# Substitutions in a minibinder against Listeria uroporphyrinogen-III synthase

The target is uroporphyrinogen-III synthase from Listeria.

Target sequence: MNKKVVLTREASKNQPWQTYFGQNGFAVVSVPLIKTRPKKISLSREQLEAEWLFLTSANAVEYFFMNQPGEAHYKIAVIGEKTREKLAEFGYKPSFVPSIYQSEIFLEEWLNENPEKTSVLLPQSNLSRSIIKDTLTEKGYLVHSVELYETVSPENSKIKLTELLNSNDIHIIIFASPSAWKNFYSIAKSLPVQKEKWHIASIGSITTEAILADGWEVKYQPKTFTMKHLADLIIQEELK

Starting binder sequence: MRLSPEERLDRLLEELAFMEGEDGEVSVERQIKFVRRLIEAGGGRYSERDREVFQEFLESLEEIQAEEERRL

Modelled complex:
């Protein structure tokens, strides 16, 4: 019975793990399920008039300022070291940076400094979920989301995944994000899949929750959040 | 819902990966910086038990980093 490891990251990120799993006796296939691409946008009047711009990723910075050159009137908050560095590349400085780059700490500190209800522009992808948006909206702040980019499956990956889902091989598939899982699930749910032949590996609890919510089981989740520990767990358990 | 210290740390690292990572992963170096900041700047947000788990995890990351540097 053949066992295949299915890697769902961008192809260049999969390369070291193709080598590692191959050296340990597994067939490996790369099926990238995540790709970002910019969306064509026009900001509404309310979005243009927002007082704050919250930038939660380097992608959000890049795609926002690619589309809106010269839109410097916002007070800018950043969450993340790479996000801050990308912002500086466009020549802007943040008005707010949390003490720790983490959403809950950001919310606590920003709300403490900004108790008056104000308006916030929050760039996202089509698949983003935002505790920041939900929390601020619940507390009465005016949050305008804008979809700056799409997180999609490459077309060749959809074809390859469909072929794998029709196979009789045992597949060990690794998910590193809810978005990668969602893209897999959108294809798998329309096919007569033998779930017992699919050993689901998840990098962490947020991704695991997404898988469980769709009625699938997770066989592997590492105790230490690294691909190395997840790969070693898979190799140890699948070679018994 | 109550999270164990290990589950709490796992969620914090996964969120870091979503925001600053490349394709859902964060380098060992960045994880070390992040966990050090949680320990140093977390204040009353984390229990003594949380901090013990964070410190143990930090030490394991430092061992991984040292191993990687010996391979260069």
């Amino acid at each position: 019975m053949n066992k295949k490891v299915v890697l769902t990251r961008e192809a260049s990120k999969n390369q070291p793990w193709q080598t590692y799993f191959g050296q340990n006796g597994f067939a490996v296939v790369s099926v990238p399920l995540i790709k970002t691409r910019p969306k064509k946008i026009s900001l509404s009047r309310e979005q243009l008039e927002a007082e704050w711009l919250f930038l939660t990723s380097a992608n959000a910075v890049e795609y926002f300022f690619m589309n809106q050159p010269g839109e410097a009137h916002y007070k800018i908050a950043v969450i993340g070291e790479k996000t801050r560095e990308k912002l500086a590349e466009f020549g802007y400085k943040p008005s707010f940076v949390p003490s720790i780059y983490q959403s809950e700490i950001f919310l606590e500190e920003w709300l403490n400094e900004n108790p008056e209800k104000t308006s916030v522009l929050l760039p996202q992808s089509n698949l983003s979920r935002s505790i920041i948006k939900d929390t601020l909206t619940e507390k009465g702040y005016l949050v305008h989301s804008v979809e700056l980019y799409e997180t999609v499956s490459p077309e060749n990956s959809k074809i390859k995944l469909t072929e794998l889902l029709n196979s009789n091989d045992i597949h060990i598939i690794i998910f590193a994000s809810p978005s990668a899982w969602k893209n897999f699930y959108s294809i798998a749910k329309s096919l007569p899949v033998q779930k017992e032949k699919w050993h689901i590996a998840s990098i962490g609890s947020i991704t695991t929750e997404a898988i469980l919510a769709d009625g699938w089981e997770v066989k592997y989740q590492p105790k230490t959040f690294t691909m190395k520990h997840l790969a070693d767990l898979i190799i140890q358990e699948e070679l018994k | 819902m109550r999270l164990s210290p290990e589950e709490r740390l796992d969620r914090l690292l996964e969120e870091l990966a979503f925001m600053e990572g490349e394709d859902g992963e964060v380098s060992v170096e960045r994880q070390i910086k992040f966990v050090r900041r949680l320990i140093e700047a977390g204040g009353g947000r984390y229990s003594e038990r949380d901090r013990e788990v964070f410190q143990e995890f930090l030490e394991s990351l430092e061992e991984i980093q040292a191993e990687e540097e010996r391979r260069l």

All structures and outcomes described here come from computed predictions, not from measurements.

## Glu14Gln + Asp23Pro

The Glu14Gln + Asp23Pro mutant is a poorer predicted binder than the starting design and cannot be placed reliably on the target. Originally, binder Glu14 in helix 1 hydrogen-bonds to the backbone of target Ser205, Ile206 and Thr207, while binder loop residue Asp23 lies against target Arg9. Both sites plausibly favor a carboxylate, but the two effects cannot be separated.

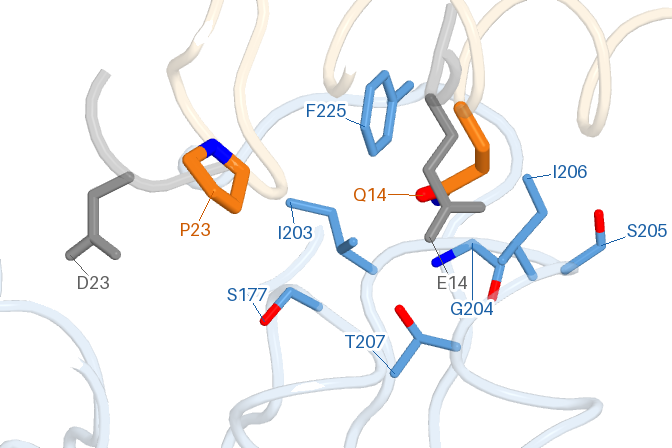
Glu14Gln + Asp23Pro with target Ser205, Ile206 and Thr207; old side chains are gray, new ones orange and target residues blue. These views use one predicted model apiece and draw its polar contacts as dashes; some don't hold up in repeat predictions, and the text doesn't count them.

## Arg30Asp

Arg30Asp, in helix 2, leaves predicted affinity essentially unchanged and is not kept. Aspartate replaces a like-charge pairing with target Lys82 by a salt bridge, but binder Glu22 loses its own bridge to that lysine, so the changes may cancel.

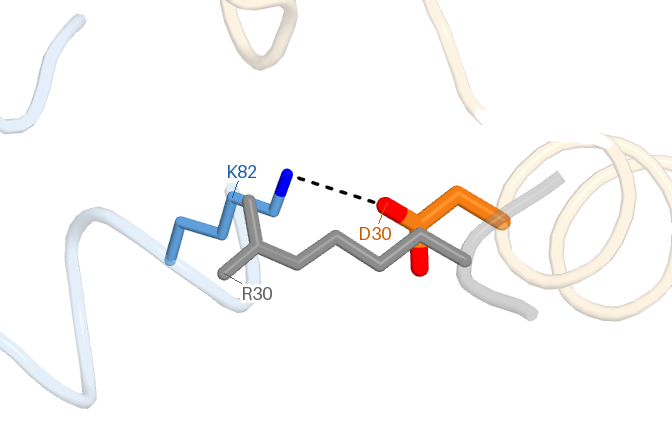
Arg30Asp with target Lys82.

## Arg45Phe

Arg45Phe underperforms the starting design in silico, and its binding mode is uncertain. The original loop arginine rests against target Ile105 and forms a salt bridge with target Glu108. Phenylalanine offers nonpolar surface but no charge, which suggests that the ion pair matters.

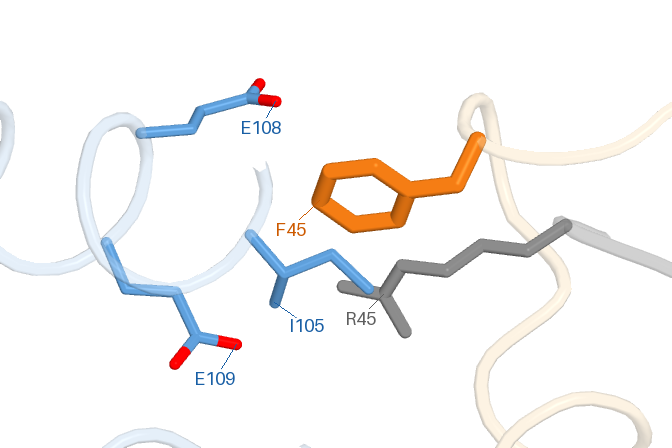
Arg45Phe with target Ile105, Glu108 and Glu109.

## Glu25Asp + Arg30Ser

Glu25Asp + Arg30Ser is computed to be about neutral, and the starting design stays. In the binder's loop, the shorter Asp25 preserves both the salt bridge to target Arg9 and contact with target Met227. Binder Ser30 gives up target Lys82 and finds no stable partner, again suggesting that position 30 contributes little.

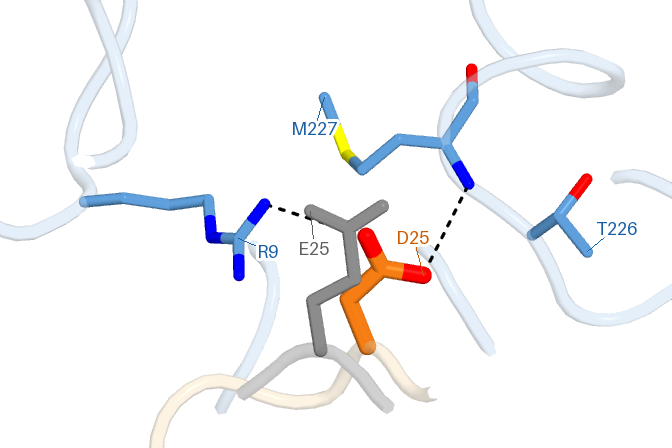
Glu25Asp with target Arg9, Thr226 and Met227.

## Arg11Ile + Glu20Asp

With Arg11Ile + Glu20Asp, both in helix 1, predicted affinity stays level, and neither is retained. Binder Ile11 loses the salt bridge to target Glu209 but touches Ser205 as well as Ile206. Binder Asp20 leaves target Gly80 and the Glu81 backbone to lie against Lys82. The new contacts may offset the losses.

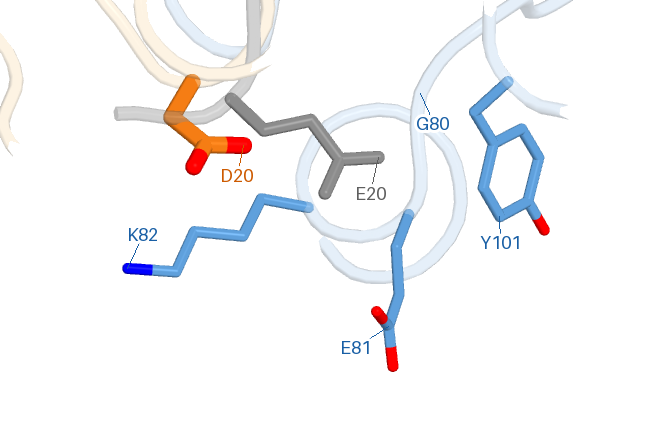
Glu20Asp with target Gly80, Glu81 and Lys82.

## Leu13Gly + Asp23Pro

Leu13Gly + Asp23Pro is a far poorer predicted binder than the starting design, with no dependable model of the complex. Glycine removes the side chain that meets target Phe225 and may destabilize binder helix 1. Proline again removes the acid beside target Arg9, so either substitution could contribute.

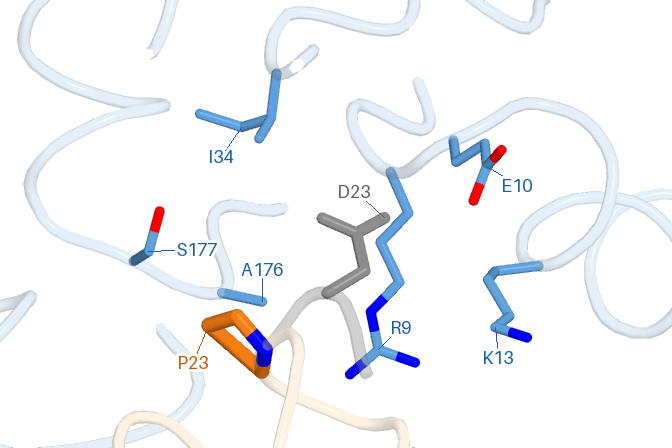
Asp23Pro, with the mutant overlaid on the earlier design's pose, near target Arg9, Glu10 and Lys13.

## Glu14Gln + Phe18Lys

Glu14Gln + Phe18Lys is computed to be strongly unfavorable, and the mutant's position on the target is unresolved. Binder Phe18, in helix 1, ordinarily covers target Ser177, Pro178 and Ile206. A lysine charge on this largely nonpolar patch could be costly, as could neutralizing binder Glu14.

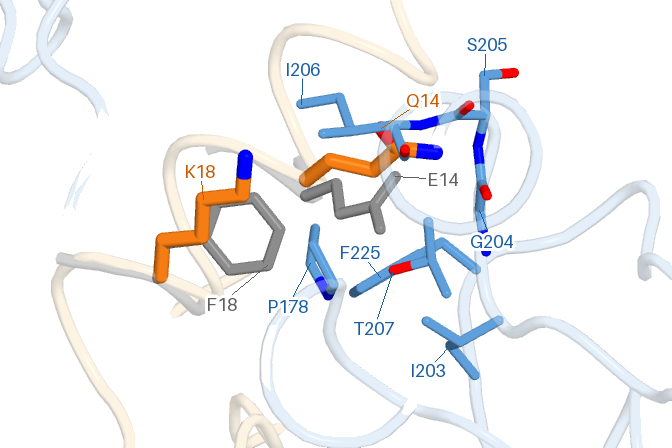
Glu14Gln + Phe18Lys, overlaid on the earlier design's pose, with target Pro178, Ile206 and Phe225.

## Leu13Met + Arg30Glu

The Leu13Met + Arg30Glu mutant underperforms the starting design in silico. Binder Met13 still meets target Phe225, and binder Glu30 gains a salt bridge to target Lys82 as binder Glu22 loses one. Binder Phe18 also loses contact with target Ile206. Because aspartate at position 30 is tolerated, the more flexible methionine is a plausible cause, though it is not tested alone.

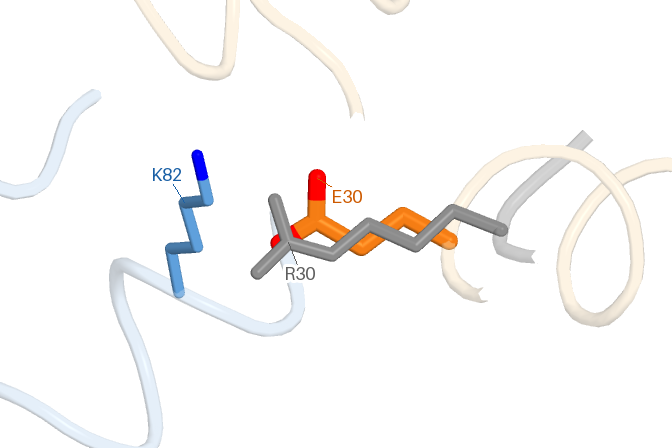
Arg30Glu with target Lys82.

## Phe57Arg

With Phe57Arg, in helix 3, predicted affinity rises sharply, and this mutant becomes the best design so far. The phenylalanine touches target Thr224, whereas the arginine has no lasting target contact. Elsewhere, binder Asp10 gains contact with target Phe225, binder Glu14 shifts hydrogen bonding from target Thr207 toward Ser205, and binder Gln31 loses its bond to the target Phe225 backbone. These contacts do not explain so large a gain.

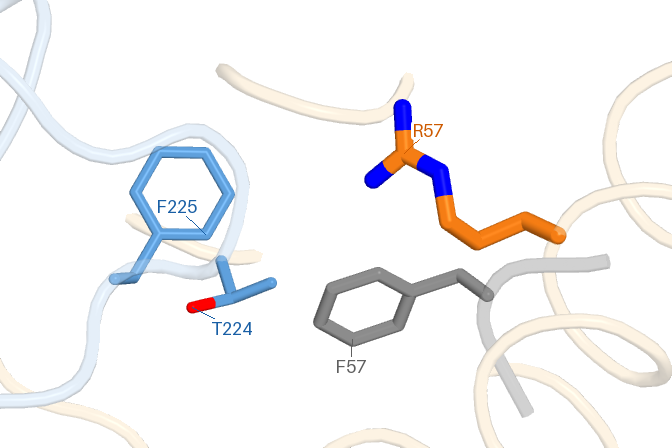
Phe57Arg with target Thr224 and Phe225.

## Glu15Tyr + Glu20Tyr

Adding Glu15Tyr + Glu20Tyr to the Arg57 design gives a much poorer predicted binder with no reliable placement. Before the change, binder Glu15 hydrogen-bonds to target Gln102 and Ser103, and binder Glu20 to the backbone of target Lys82 and Thr83. Bulky neutral rings probably fit one or both polar sites badly.

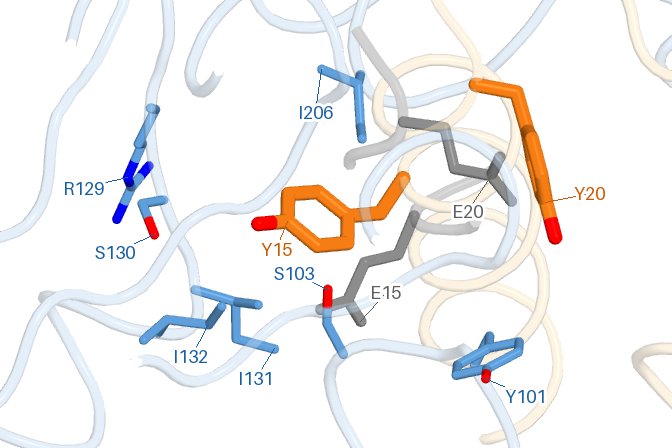
Glu15Tyr + Glu20Tyr with target Tyr101, Ser103, Arg129 and Ile206.

## Asp23Gln

Asp23Gln is computed to be unfavorable relative to the best design so far. There, binder Asp23 forms a salt bridge with target Arg9 and touches Ala176. Glutamine instead contacts target Glu10 and Ile34, with a hydrogen bond to the Glu10 backbone. These contacts apparently fail to replace the charge, a reading consistent with both Asp23Pro mutants.

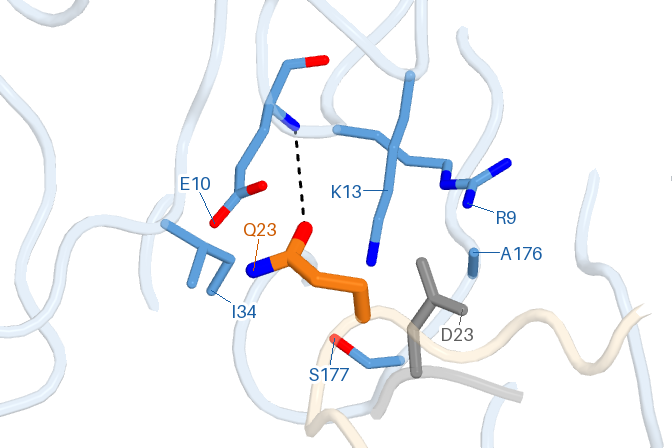
Asp23Gln with target Arg9, Glu10 and Ile34.

## Phe18Ile + Gly21Glu

Phe18Ile + Gly21Glu outperforms the Arg57 design in silico, and both helix 1 substitutions are carried forward. Binder Ile18 gives up target Ser177 but keeps nonpolar contact with Pro178 and Ile206. Where binder Gly21 only grazes target Ser57 and Asn59, glutamate lies against Ser57 and Tyr149 and hydrogen-bonds to Asn59 and Tyr149. Filling this polar site may help, although neither substitution is isolated.

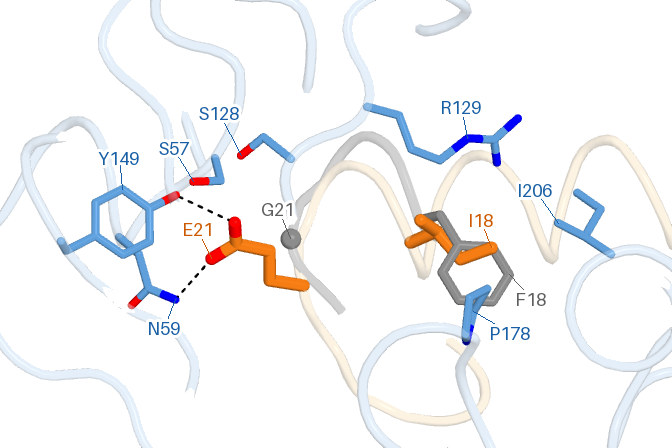
Phe18Ile + Gly21Glu with target Ser57, Asn59, Tyr149, Pro178 and Ile206.

## Glu25Asp + Phe34Tyr

Glu25Asp + Phe34Tyr yields a better predicted binder, which becomes the best design so far. Binder residue 25 moves from target Phe225, Thr226 and Met227 to a salt bridge with Arg9. In helix 2, binder Tyr34 leaves target Ile100, stays against Tyr101, and adds hydrogen bonds to the Tyr101 backbone and Gln102. Binder Glu21 also gains a salt bridge with target Lys13. The earlier neutral mutant containing Glu25Asp hints that the new hydroxyl helps, but the backgrounds differ.

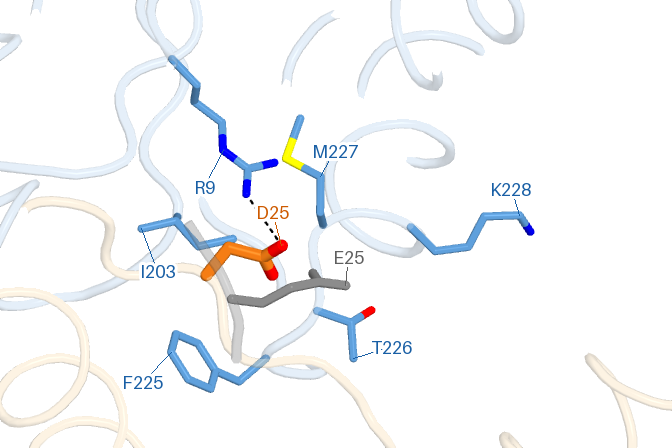
Glu25Asp with target Arg9, Phe225 and Met227.

## Glu20Arg + Leu38Tyr

With Glu20Arg + Leu38Tyr, predicted affinity falls steeply. Binder Glu20 hydrogen-bonds to the backbone of target Glu81, Lys82 and Thr83 and to the Thr83 hydroxyl; arginine loses these bonds and brings a positive charge beside Lys82. In helix 2, binder Tyr38 touches target Ile100 as leucine does, while nearby binder Tyr34 loses its hydrogen bonds. Charge reversal is the likelier cause, but the larger ring may contribute.

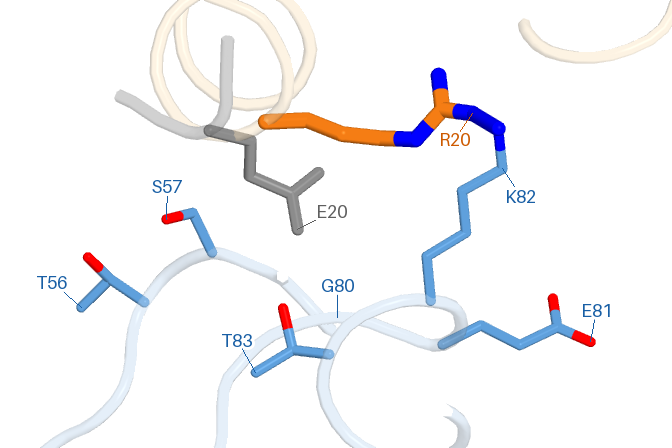
Glu20Arg with target Gly80, Glu81, Lys82 and Thr83.

## Glu14Lys + Glu21Asn

Glu14Lys + Glu21Asn underperforms the best design so far by a wide margin in silico. Binder Lys14 still lies against target Gly204, Ile206 and Phe225 but loses the hydrogen bonds to Ser205, Ile206 and Thr207, as expected for a side chain that cannot accept them. Binder Asn21 gives up salt bridges to target Lys13 and Lys82 and scarcely reaches either. Both lost acids may matter.

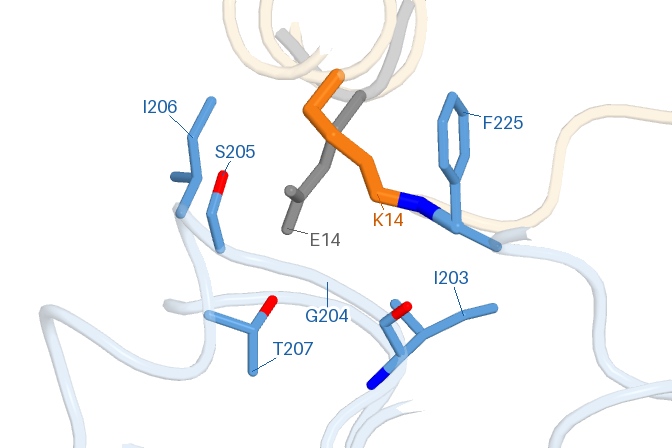
Glu14Lys with target Gly204, Ser205, Ile206, Thr207 and Phe225.

## Glu15Val

Glu15Val is computed to be unfavorable and is not kept. Valine preserves contact with target Ile206 and removes a like-charge pairing with target Glu104, so the contacts do not account for the decline. One possibility is that a beta-branched residue suits binder helix 1 less well.

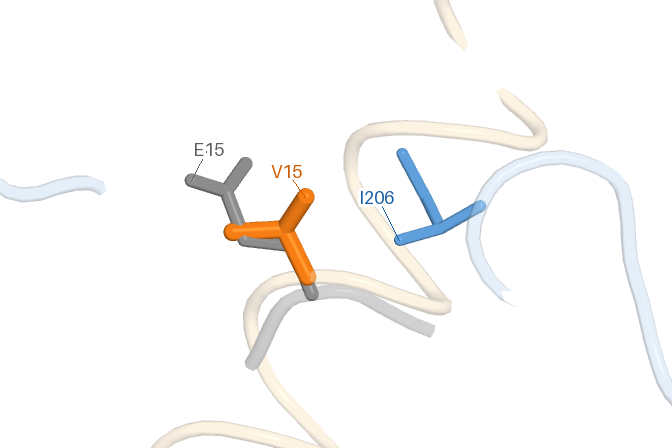
Glu15Val with target Ile206.

## Phe18Ile + Gly21Glu + Glu25Asp + Phe34Tyr + Phe57Arg

The best design overall combines these substitutions. It is a far better predicted binder than the starting design, and its interface is modelled with confidence.

Final sequence: MRLSPEERLDRLLEELAIMEEEDGDVSVERQIKYVRRLIEAGGGRYSERDREVFQERLESLEEIQAEEERRL

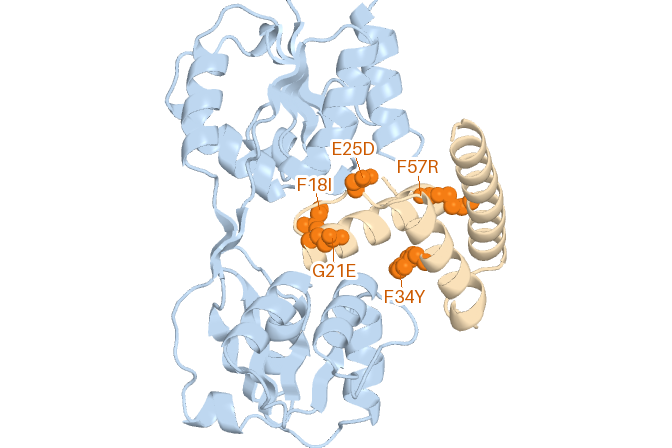
The final complex, with the target pale blue, the binder pale orange and side chains that differ from the start as orange spheres.

The predictions favor acids along binder helix 1 and the following loop. Binder Glu14 and Glu20 accept backbone hydrogen bonds where target helices begin, at Ser205 and Glu81 respectively; such exposed amides suit carboxylates. Binder Glu21, Asp23 and Asp25 face the positive charges of target Arg9, Lys13 and Lys82, while binder Arg45 complements target Glu108 and Glu109.

The favored design also has nonpolar side chains at binder position 13, against target Phe225, and position 18, against target Pro178 and Ile206. Binder Tyr34 supplies both a ring and a hydroxyl near target Tyr101 and Gln102. Binder position 30 appears tolerant, and position 57 strongly favors arginine over phenylalanine for reasons the contacts leave open.

The predictions argue against removing the charge at binder positions 23 and 45, and against valine at 15. On the evidence of paired substitutions only, they also disfavor neutral or positive residues at 14, arginine or tyrosine at 20, lysine at 18, and glycine or methionine at 13.